# A nanobody against a Flavonifractor plautii recombinase

A proline at the start of a helix marks this site, with an arginine-bearing loop just before it and a short strand nearby. The target is a resolvase/invertase-type recombinase catalytic domain-containing protein from Flavonifractor plautii, and the binder is a nanobody. All structures and changes in binding described here come from computation, not experiment.

Target sequence: MRDKKNRLRVAIYMRVAQKEQCEEAVTAMKSQEAVLEQITQNSGNVIVGRFEDYGSGIDYRRPGLCAALEMVKSGQADALLMKNENRLGRNVSENLRLVAALRKTGRRIFFADNLIW

Starting nanobody: QVQLQESGGGLVQAGGSLRLSCAASAALSDLNVVGWYRQAPGKERAAAAAATSGGGTWAADSVKGRFTISRDNAKNTVYLQMNSLKPEDTAVYYCAADDGDGFSLAYWGQGTQVTVSS

Folding the sequences together gives this model.
């Protein structure tokens, strides 16, 4: 039986590229959230924060992402979960730098499309 | 060094409104992200709302539709308009800002108490 101290506190992050919160963008956002919730629950982990942005992945200075990163860096969450690296951003070098920076602090980042907890 | 000073807290009845202000010692255009965080009694500090220099905003689900963050560059001030207040909104509210890199909040105010009575 798994030890409850192995349960991760997970912040989930969603992003759609459209700035306008039209019906299609809202539906896509909710679809991402539902997938991340299901994955987290099925793994026995708990969601401690939900964060989202409407906008391009080119600019990494997004308010939802900043709030999610702060929850993880402060230790209020053990891990950040999003669908894939494109949700973090569209620049491979910046993604690698962010992932490395989080991992250096002992925090984790996971991508649902290729998830290994 | 950036100094942040909150004001506008106080006691208000449920259903009421308050506007919090955060005066910054640096130009708001030099700060990428400014946010409002709150810590209720016995709880961990949590993000309530955030805004970027580019005009994007985010708000937590618990306050979405009720709280609005805005920036006034002429007054070098960030506001949190809080409407339809509930007793569970009772907390110390902190203003926080990044140091220009957009990845971490380096500067924090001292906080202002908001108390919502039923």
């Amino acid at each position: 039986m798994r030890d409850k101290k192995n349960r991760l506190r997970v912040a989930i992050y969603m992003r759609v590229a459209q700035k306008e919160q039209c019906e299609e963008a809202v539906t896509a956002m909710k679809s991402q959230e539902a997938v991340l919730e299901q994955i987290t629950q099925n793994s026995g982990n708990v969601i401690v924060g939900r964060f989202e942005d409407y906008g391009s992945g080119i600019d990494y200075r997004r308010p939802g992402l900043c709030a999610a990163l702060e929850m993880v860096k402060s230790g209020q969450a053990d891990a950040l979960l999003m669908k894939n690296e494109n949700r973090l951003g569209r620049n491979v070098s910046e993604n690698l730098r962010l992932v490395a920076a989080l991992r250096k602090t002992g925090r984790r980042i996971f991508f649902a499309d290729n998830l290994i907890w | 060094q950036v100094q942040l000073q909150e004001s506008g807290g106080g006691l208000v009845q449920a259903g009421g409104s308050l506007r919090l202000s955060c005066a910054a010692s640096a130009a708001l255009s030099d700060l990428n992200v400014v946010g409002w965080y709150r810590q209720a009694p016995g709880k961990e500090r949590a993000a309530a709302a955030a805004a970027t220099s580019g005009g994007g905003t985010w708000a937590a689900d618990s306050v979405k539709g009720r709280f609005t963050i805005s920036r006034d560059n002429a007054k070098n001030t960030v506001y949190l308009q809080m409407n339809s207040l509930k007793p569970e909104d009772t907390a110390v509210y902190y203003c926080a800002a990044d140091d220009g890199d957009g990845f971490s909040l380096a500067y924090w105010g001292q906080g202002t108490q908001v108390t919502v009575s039923s």

Numbering runs sequentially along each chain, with no antibody scheme. At the start, the nanobody's CDR2 loop covers target Pro63, CDR1 meets target Arg61 and Cys66, and CDR3 reaches target Glu70, Arg97 and Leu98. Each trial makes substitutions in the best nanobody so far, called the running best, and is compared with it.

## CDR2 and the middle of CDR3

Problem 1. What happens when Gly56 goes to Tyr in CDR2 and Gly102 to Pro in CDR3?

Solution. Predicted binding is reduced. Both glycines only graze the target, whereas Tyr56 rests on target Lys19 and Pro63, and Pro102 on target Tyr60. Binder Asp101 gains a salt bridge to target Arg97, while binder Phe103 loses its contact with that arginine. The added contacts do not explain the decline, though replacing flexible glycines may strain the loops.

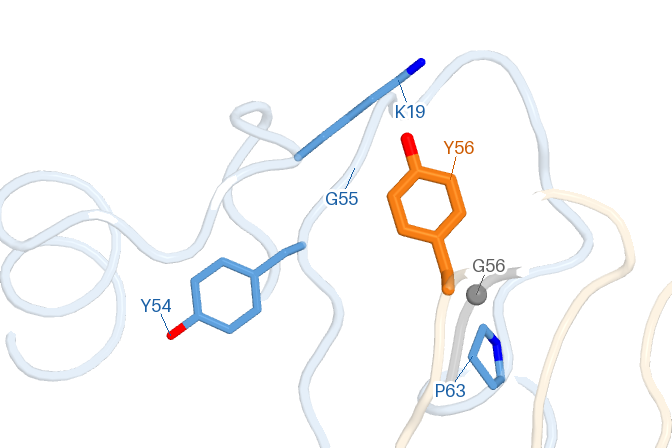
Gly56 to Tyr near target Lys19 and Pro63, with the old side chain gray, the new one orange and target residues blue. Only one of the repeated predictions is pictured each time, with dashes for its possible hydrogen bonds; the text counts only contacts that most of the models share.

Problem 2. How does the nanobody fare with Ala50 to Leu and Trp58 to Phe, both in CDR2?

Solution. It is expected to be a much weaker binder, and no reliable complex emerges. Ala50 originally sits against target Pro63, while Trp58 spans target Phe51, Glu52, Pro63, Gly64 and Ala67. Leucine may crowd the proline, or the smaller ring may cover too little.

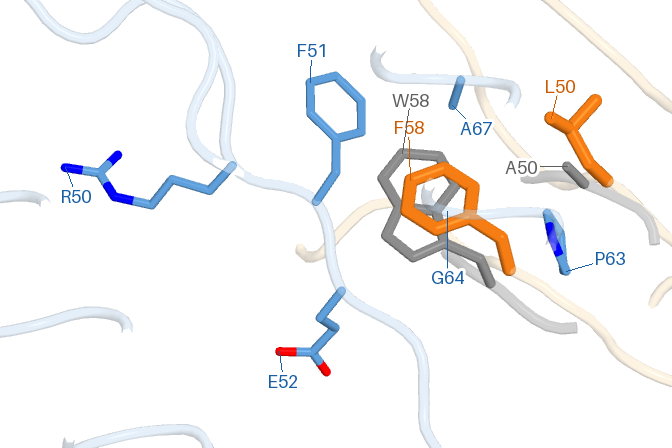
Trp58 to Phe and Ala50 to Leu near target Phe51, Glu52 and Pro63.

Problem 3. What follows from Ala51 to Tyr, Thr52 to Met and Gly102 to Asp?

Solution. The combination is computed to be highly unfavorable. Thr52 normally lies against target Arg62 and Pro63, and the other two residues only brush the target. The variant has no dependable placement, so crowding by the larger CDR2 side chains is only a guess.

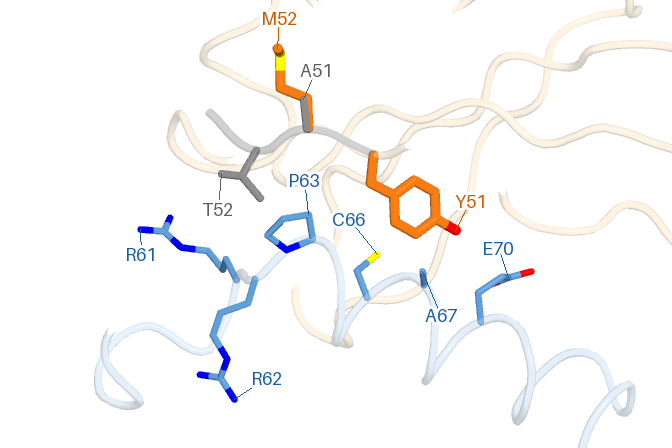
Ala51 to Tyr and Thr52 to Met, overlaid on the earlier pose near target Arg62, Pro63 and Cys66.

Problem 4. What is the effect of Ala50 to Trp, Gly56 to Tyr and Thr57 to Tyr?

Solution. Predicted binding is sharply reduced, and the binding mode becomes uncertain. All three original residues touch or skim target Pro63. Aromatic rings often stack well on proline, but there may be no room for so many.

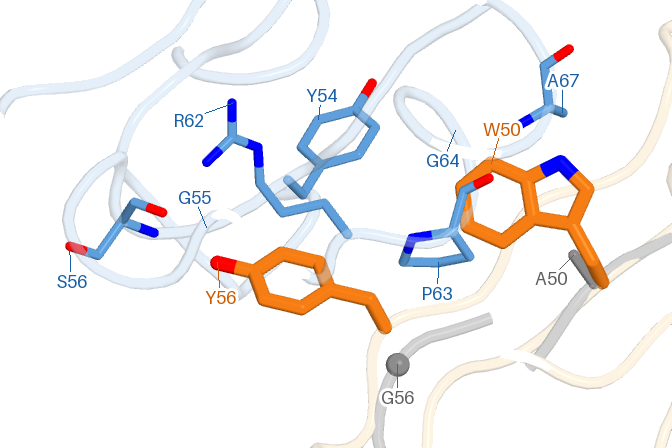
Gly56 to Tyr and Ala50 to Trp, overlaid on the earlier pose near target Arg62 and Pro63.

## The loops facing target Lys73 and Arg61

Problem 5. What comes of Gly56 to Ser in CDR2 with Ser104 to Thr in CDR3?

Solution. Predicted binding is greatly improved, and this becomes the running best. Ser56 settles on target Pro63, which glycine only grazes. Thr104 hydrogen-bonds to target Lys73, which serine scarcely reaches, perhaps because threonine's branch steadies its hydroxyl. Binder Phe103 leaves target Arg97. Either substitution, or both, could account for the gain.

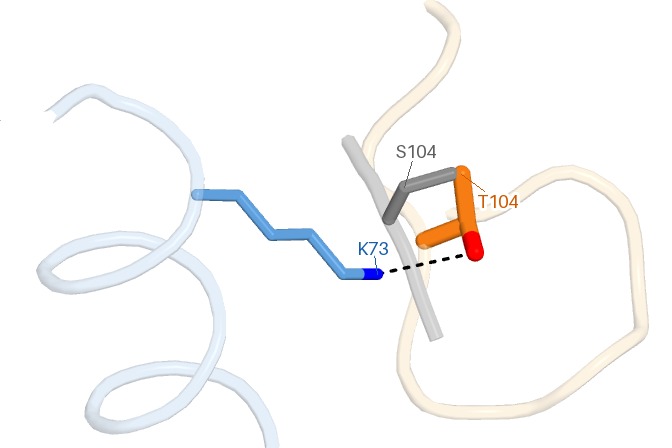
Ser104 to Thr beside target Lys73.

Problem 6. How does Asn32 to Tyr, in CDR1, affect the design?

Solution. A stronger binder is expected, and Tyr32 is carried forward. Asparagine touches and hydrogen-bonds to target Arg61. Tyrosine still lies against that arginine but hydrogen-bonds to target Asp59 instead. Its ring plausibly offers a better surface for the arginine's long side chain and flat charged tip.

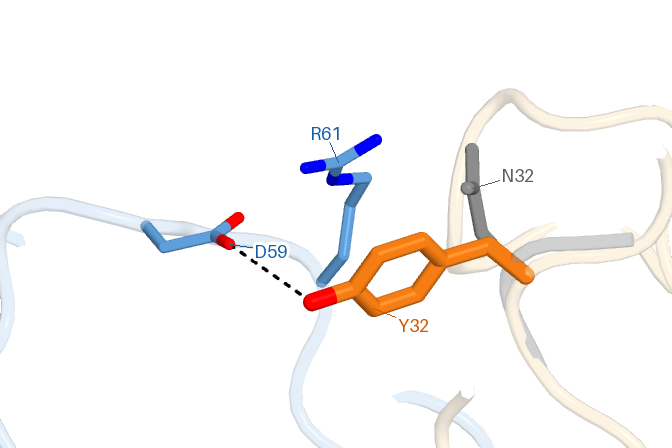
Asn32 to Tyr with target Asp59 and Arg61.

## Around target Pro63

Problem 7. What results from Thr52 to Phe together with Trp58 to Val?

Solution. Predicted binding is heavily reduced, with no trustworthy pose. In the running best, Thr52 touches target Pro63, and Trp58 supplements its broad packing with a hydrogen bond to target Glu52. A ring at position 52 apparently cannot stand in for the one removed from 58.

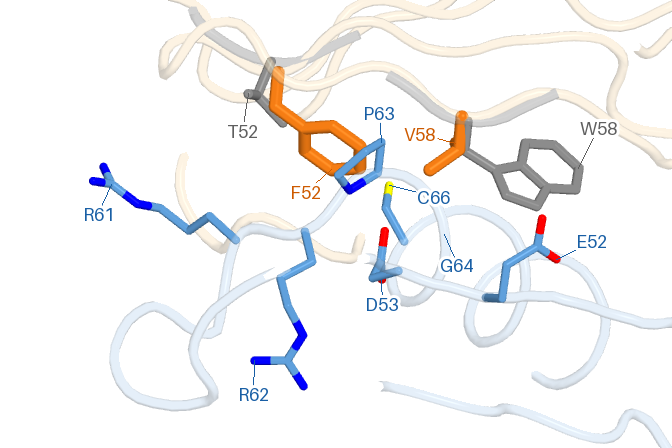
Trp58 to Val and Thr52 to Phe, overlaid on the earlier pose near target Glu52, Arg62 and Pro63.

Problem 8. Where do Tyr32 to Ser and Ala50 to Val lead?

Solution. The pair is computed to be very unfavorable. Ser32 gives up the bond to target Asp59, though it touches and hydrogen-bonds to target Arg61. Val50 meets target Pro63 just as alanine does. With the contacts so similar, the lost ring and the added bulk are both possible causes.

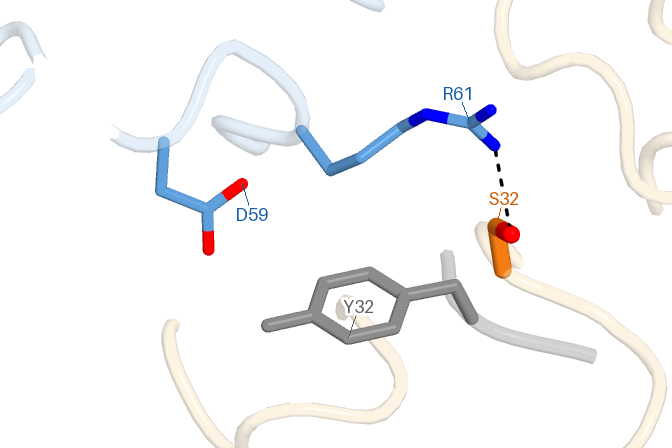
Tyr32 to Ser with target Asp59 and Arg61.

Problem 9. What do Trp58 to Pro, Gly100 to Leu and Phe103 to Trp do?

Solution. A far weaker binder is expected, and its position on the target is unresolved. Proline removes the broad ring from CDR2 and constrains the backbone. In CDR3, Gly100 sits close to target Arg61 and Phe103 nestles against target Leu69 and Leu98, so enlarging either could also disturb the fit.

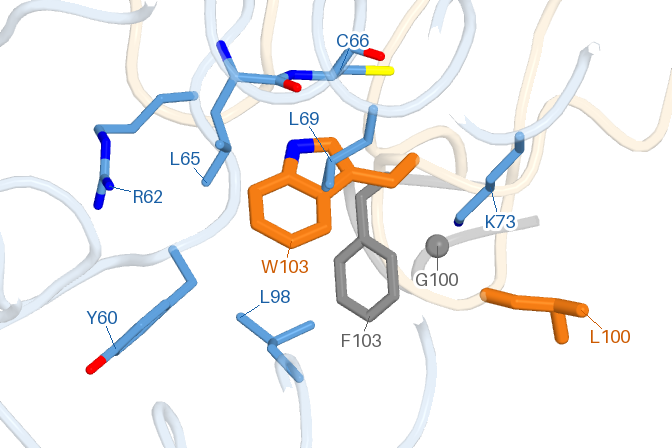
Phe103 to Trp and Gly100 to Leu, overlaid on the earlier pose near target Tyr60, Leu69 and Leu98.

Problem 10. How do Ser56 to Lys and Gly102 to Ser turn out?

Solution. Predicted binding is much reduced, and no convincing arrangement is found. Lysine replaces a compact contact on target Pro63 with a long, positive side chain. Gly102, which skims target Arg61 and Cys66, may also need its backbone freedom.

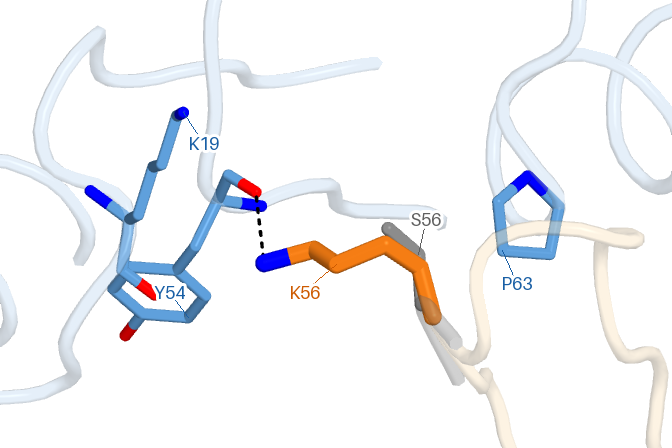
Ser56 to Lys near target Lys19, Tyr54 and Pro63.

Problem 11. What happens with Trp58 to Val alone?

Solution. This is computed to be strongly unfavorable, again without a reliable complex. Valine is too short to reach from the target's strand at Phe51 and Glu52 to its helix at Pro63 and Ala67, and its side chain cannot hydrogen-bond. Losing the tryptophan would therefore be enough to explain trial 7.

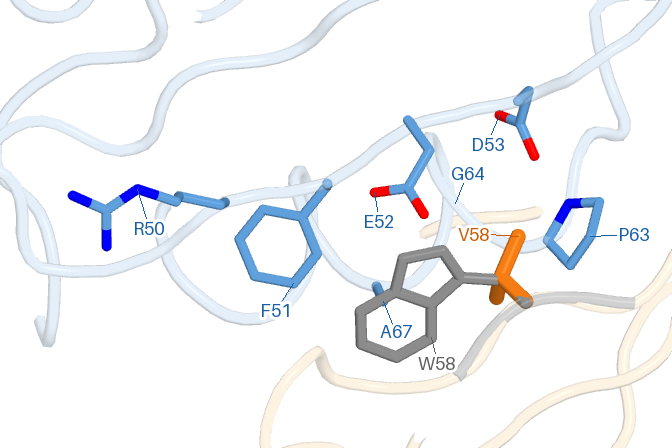
Trp58 to Val, overlaid on the earlier pose near target Phe51, Glu52, Pro63 and Ala67.

## CDR3 and the flanks of CDR2

Problem 12. How does the design respond to Asp101 to Glu, in CDR3?

Solution. Predicted binding is greatly reduced. Aspartate makes only glancing contact with target Arg61, and glutamate, with the same charge, makes no lasting contact. So small a difference does not explain the result, but the shorter side chain may help shape the loop.

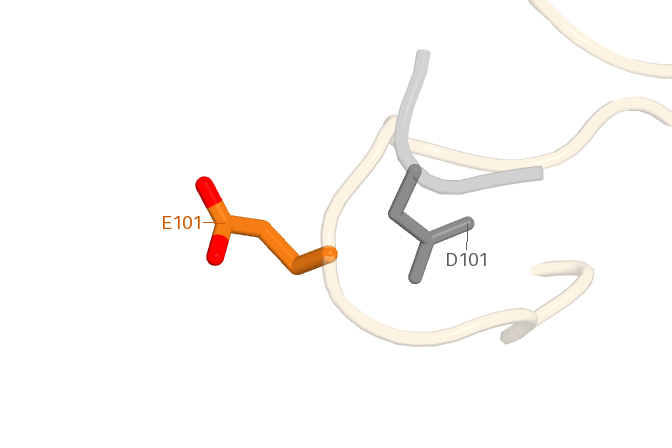
Asp101 to Glu, with no target residue near enough to be drawn.

Problem 13. What about Thr52 to Ser, in CDR2?

Solution. Predicted binding is essentially unchanged, and the running best keeps threonine. Without the methyl group, packing on target Pro63 fades to a light touch there and at target Arg61. Hydrogen bonds from binder Tyr32 to target Asp59 and from the binder's Phe103 backbone to target Lys73 disappear. So does a close approach between binder Asp61 and target Glu52, and relief of that repulsion may offset the losses.

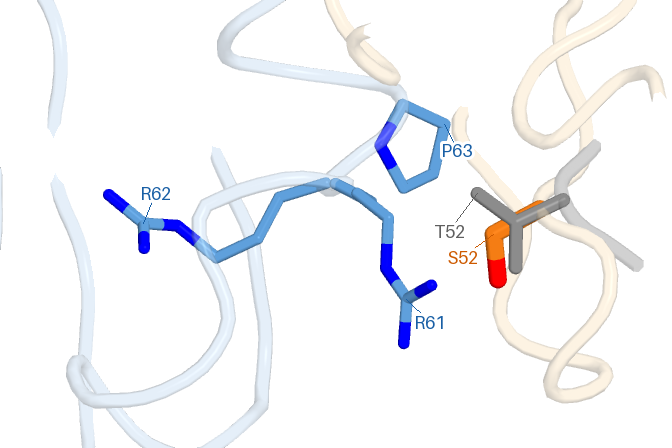
Thr52 to Ser near target Arg61, Arg62 and Pro63.

Problem 14. What is the outcome of Trp58 to Lys, Gly100 to Tyr and Thr104 to Tyr?

Solution. The variant is expected to be a much weaker binder and has no credible pose. Lysine could in principle pair with target Glu52, but it lacks tryptophan's flat surface. The tyrosines also add bulk to CDR3, one displacing the threonine that bonds to target Lys73.

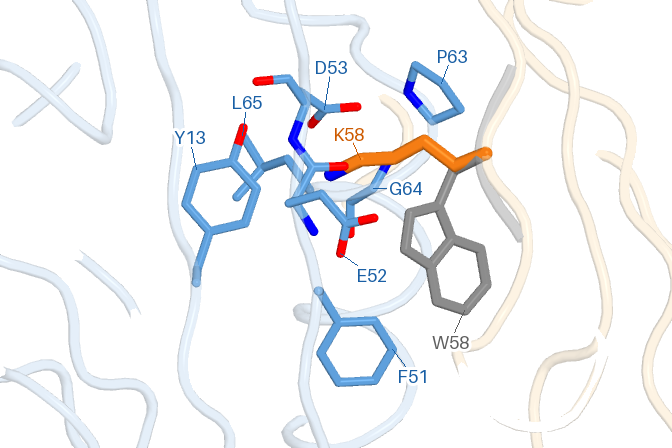
Trp58 to Lys, overlaid on the earlier pose near target Phe51, Glu52 and Pro63.

Problem 15. What follows from Ser53 to Phe, Thr57 to His and Leu105 to Tyr?

Solution. Together they are computed to be highly unfavorable. Position 53 stays off the target, 57 still skims target Pro63, and Tyr105 covers target Cys66 and Glu70 as leucine does. Binder Phe103 loses target Leu69 and Lys73, suggesting a shifted CDR3. Other contacts appear, including binder Thr104 on target Leu69, so the cause is unclear.

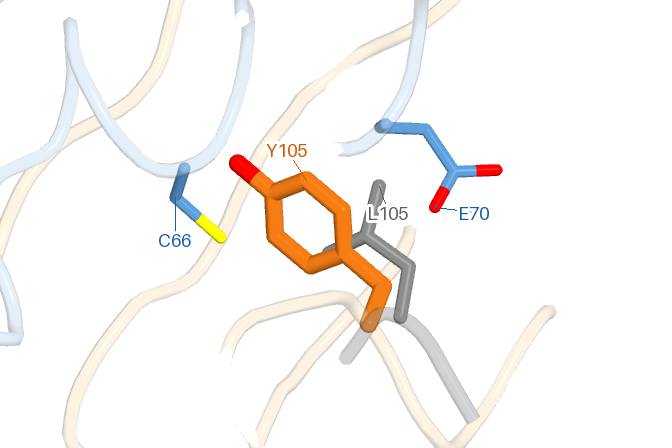
Leu105 to Tyr against target Cys66 and Glu70.

## Along the target helix

Problem 16. How do Ala50 to Trp, Trp58 to His and Thr104 to Asp fare?

Solution. Predicted binding is severely reduced, and the complex cannot be placed with confidence. Tryptophan may overfill the space by target Pro63, while histidine offers less surface at position 58. Aspartate might attract target Lys73, but it also brings negative charge toward target Glu70.

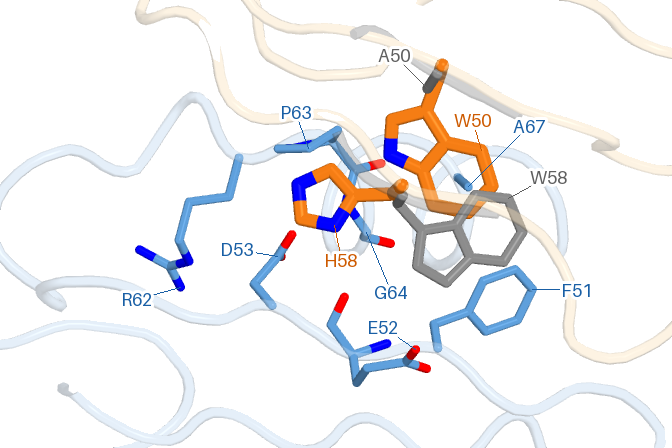
Trp58 to His and Ala50 to Trp, overlaid on the earlier pose near target Glu52, Pro63 and Ala67.

Problem 17. What does Ser56 to Arg do by itself?

Solution. A weaker binder is expected. Serine touches only target Pro63, whereas arginine also reaches target Gly55 and Arg62 and hydrogen-bonds to the backbone of target Tyr54. Confining a flexible, positive side chain beside another arginine may cost more than these contacts return.

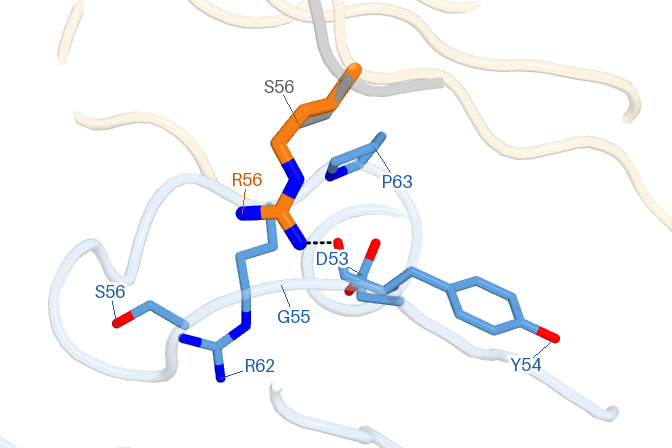
Ser56 to Arg near target Tyr54, Gly55, Arg62 and Pro63.

Problem 18. What comes of Val33 to Ile, Phe103 to Tyr and Leu105 to Met?

Solution. Predicted binding is improved, and all three are kept. Ile33 adds target Arg61 to valine's contact with target Cys66. Tyr103 retains target Leu69 and Leu98, gains target Tyr60, and hydrogen-bonds to target Glu94 in place of the backbone bond to target Lys73. Met105 covers target Cys66 and Glu70 like leucine, while its backbone now bonds to target Glu70 and Lys73. Binder Thr104 packs more closely on the helix, although binder Tyr32 loses target Asp59. These modest changes in shape seem to refine the fit, but none can be credited alone.

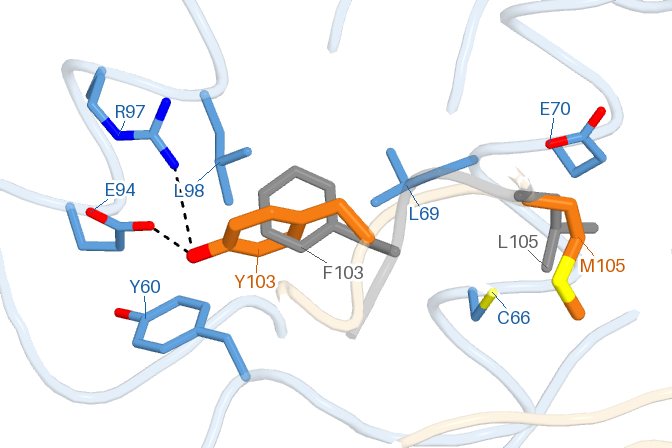
Phe103 to Tyr and Leu105 to Met among target Tyr60, Leu69, Glu70, Glu94 and Leu98.

## What this target wants

The overall best design carries Tyr32, Ile33, Ser56, Tyr103, Thr104 and Met105. Its interface is modelled with confidence, and its predicted binding is greatly improved over the start.

Final nanobody: QVQLQESGGGLVQAGGSLRLSCAASAALSDLYIVGWYRQAPGKERAAAAAATSGGSTWAADSVKGRFTISRDNAKNTVYLQMNSLKPEDTAVYYCAADDGDGYTMAYWGQGTQVTVSS

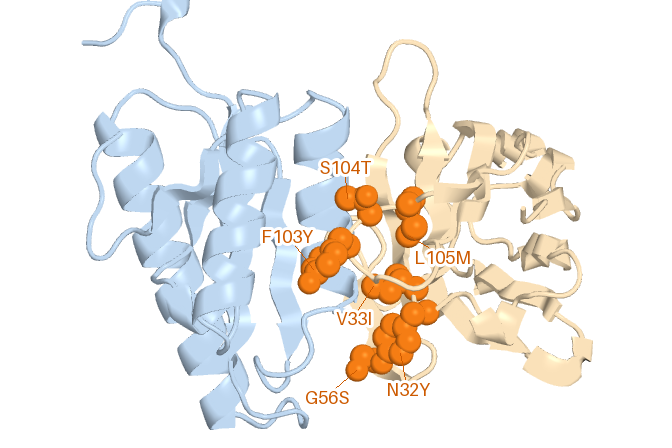
The final complex, with the target pale blue, the nanobody pale orange and the substituted side chains as orange spheres.

The predictions favor binder Trp58 lying across the target's strand and helix and hydrogen-bonding to target Glu52, which also forms a salt bridge with binder Lys64. Around target Pro63 they favor small side chains: alanine at 50, threonine or serine at 52, and serine at 56. Target Arg61 suits an aromatic ring at binder position 32.

The best design pairs that ring with Ile33, and lines the target helix with Tyr103, Thr104 and Met105, which combine nonpolar packing with hydrogen bonds to target Glu70, Lys73 and Glu94. These residues arrive in combinations, so their individual worth is less certain.

The predictions argue against replacing Trp58, lengthening Asp101 or putting arginine at 56. More tentatively, they discourage bulk near target Pro63 and replacing Gly100 or Gly102. Extra contacts alone do not ensure better predicted binding at this site.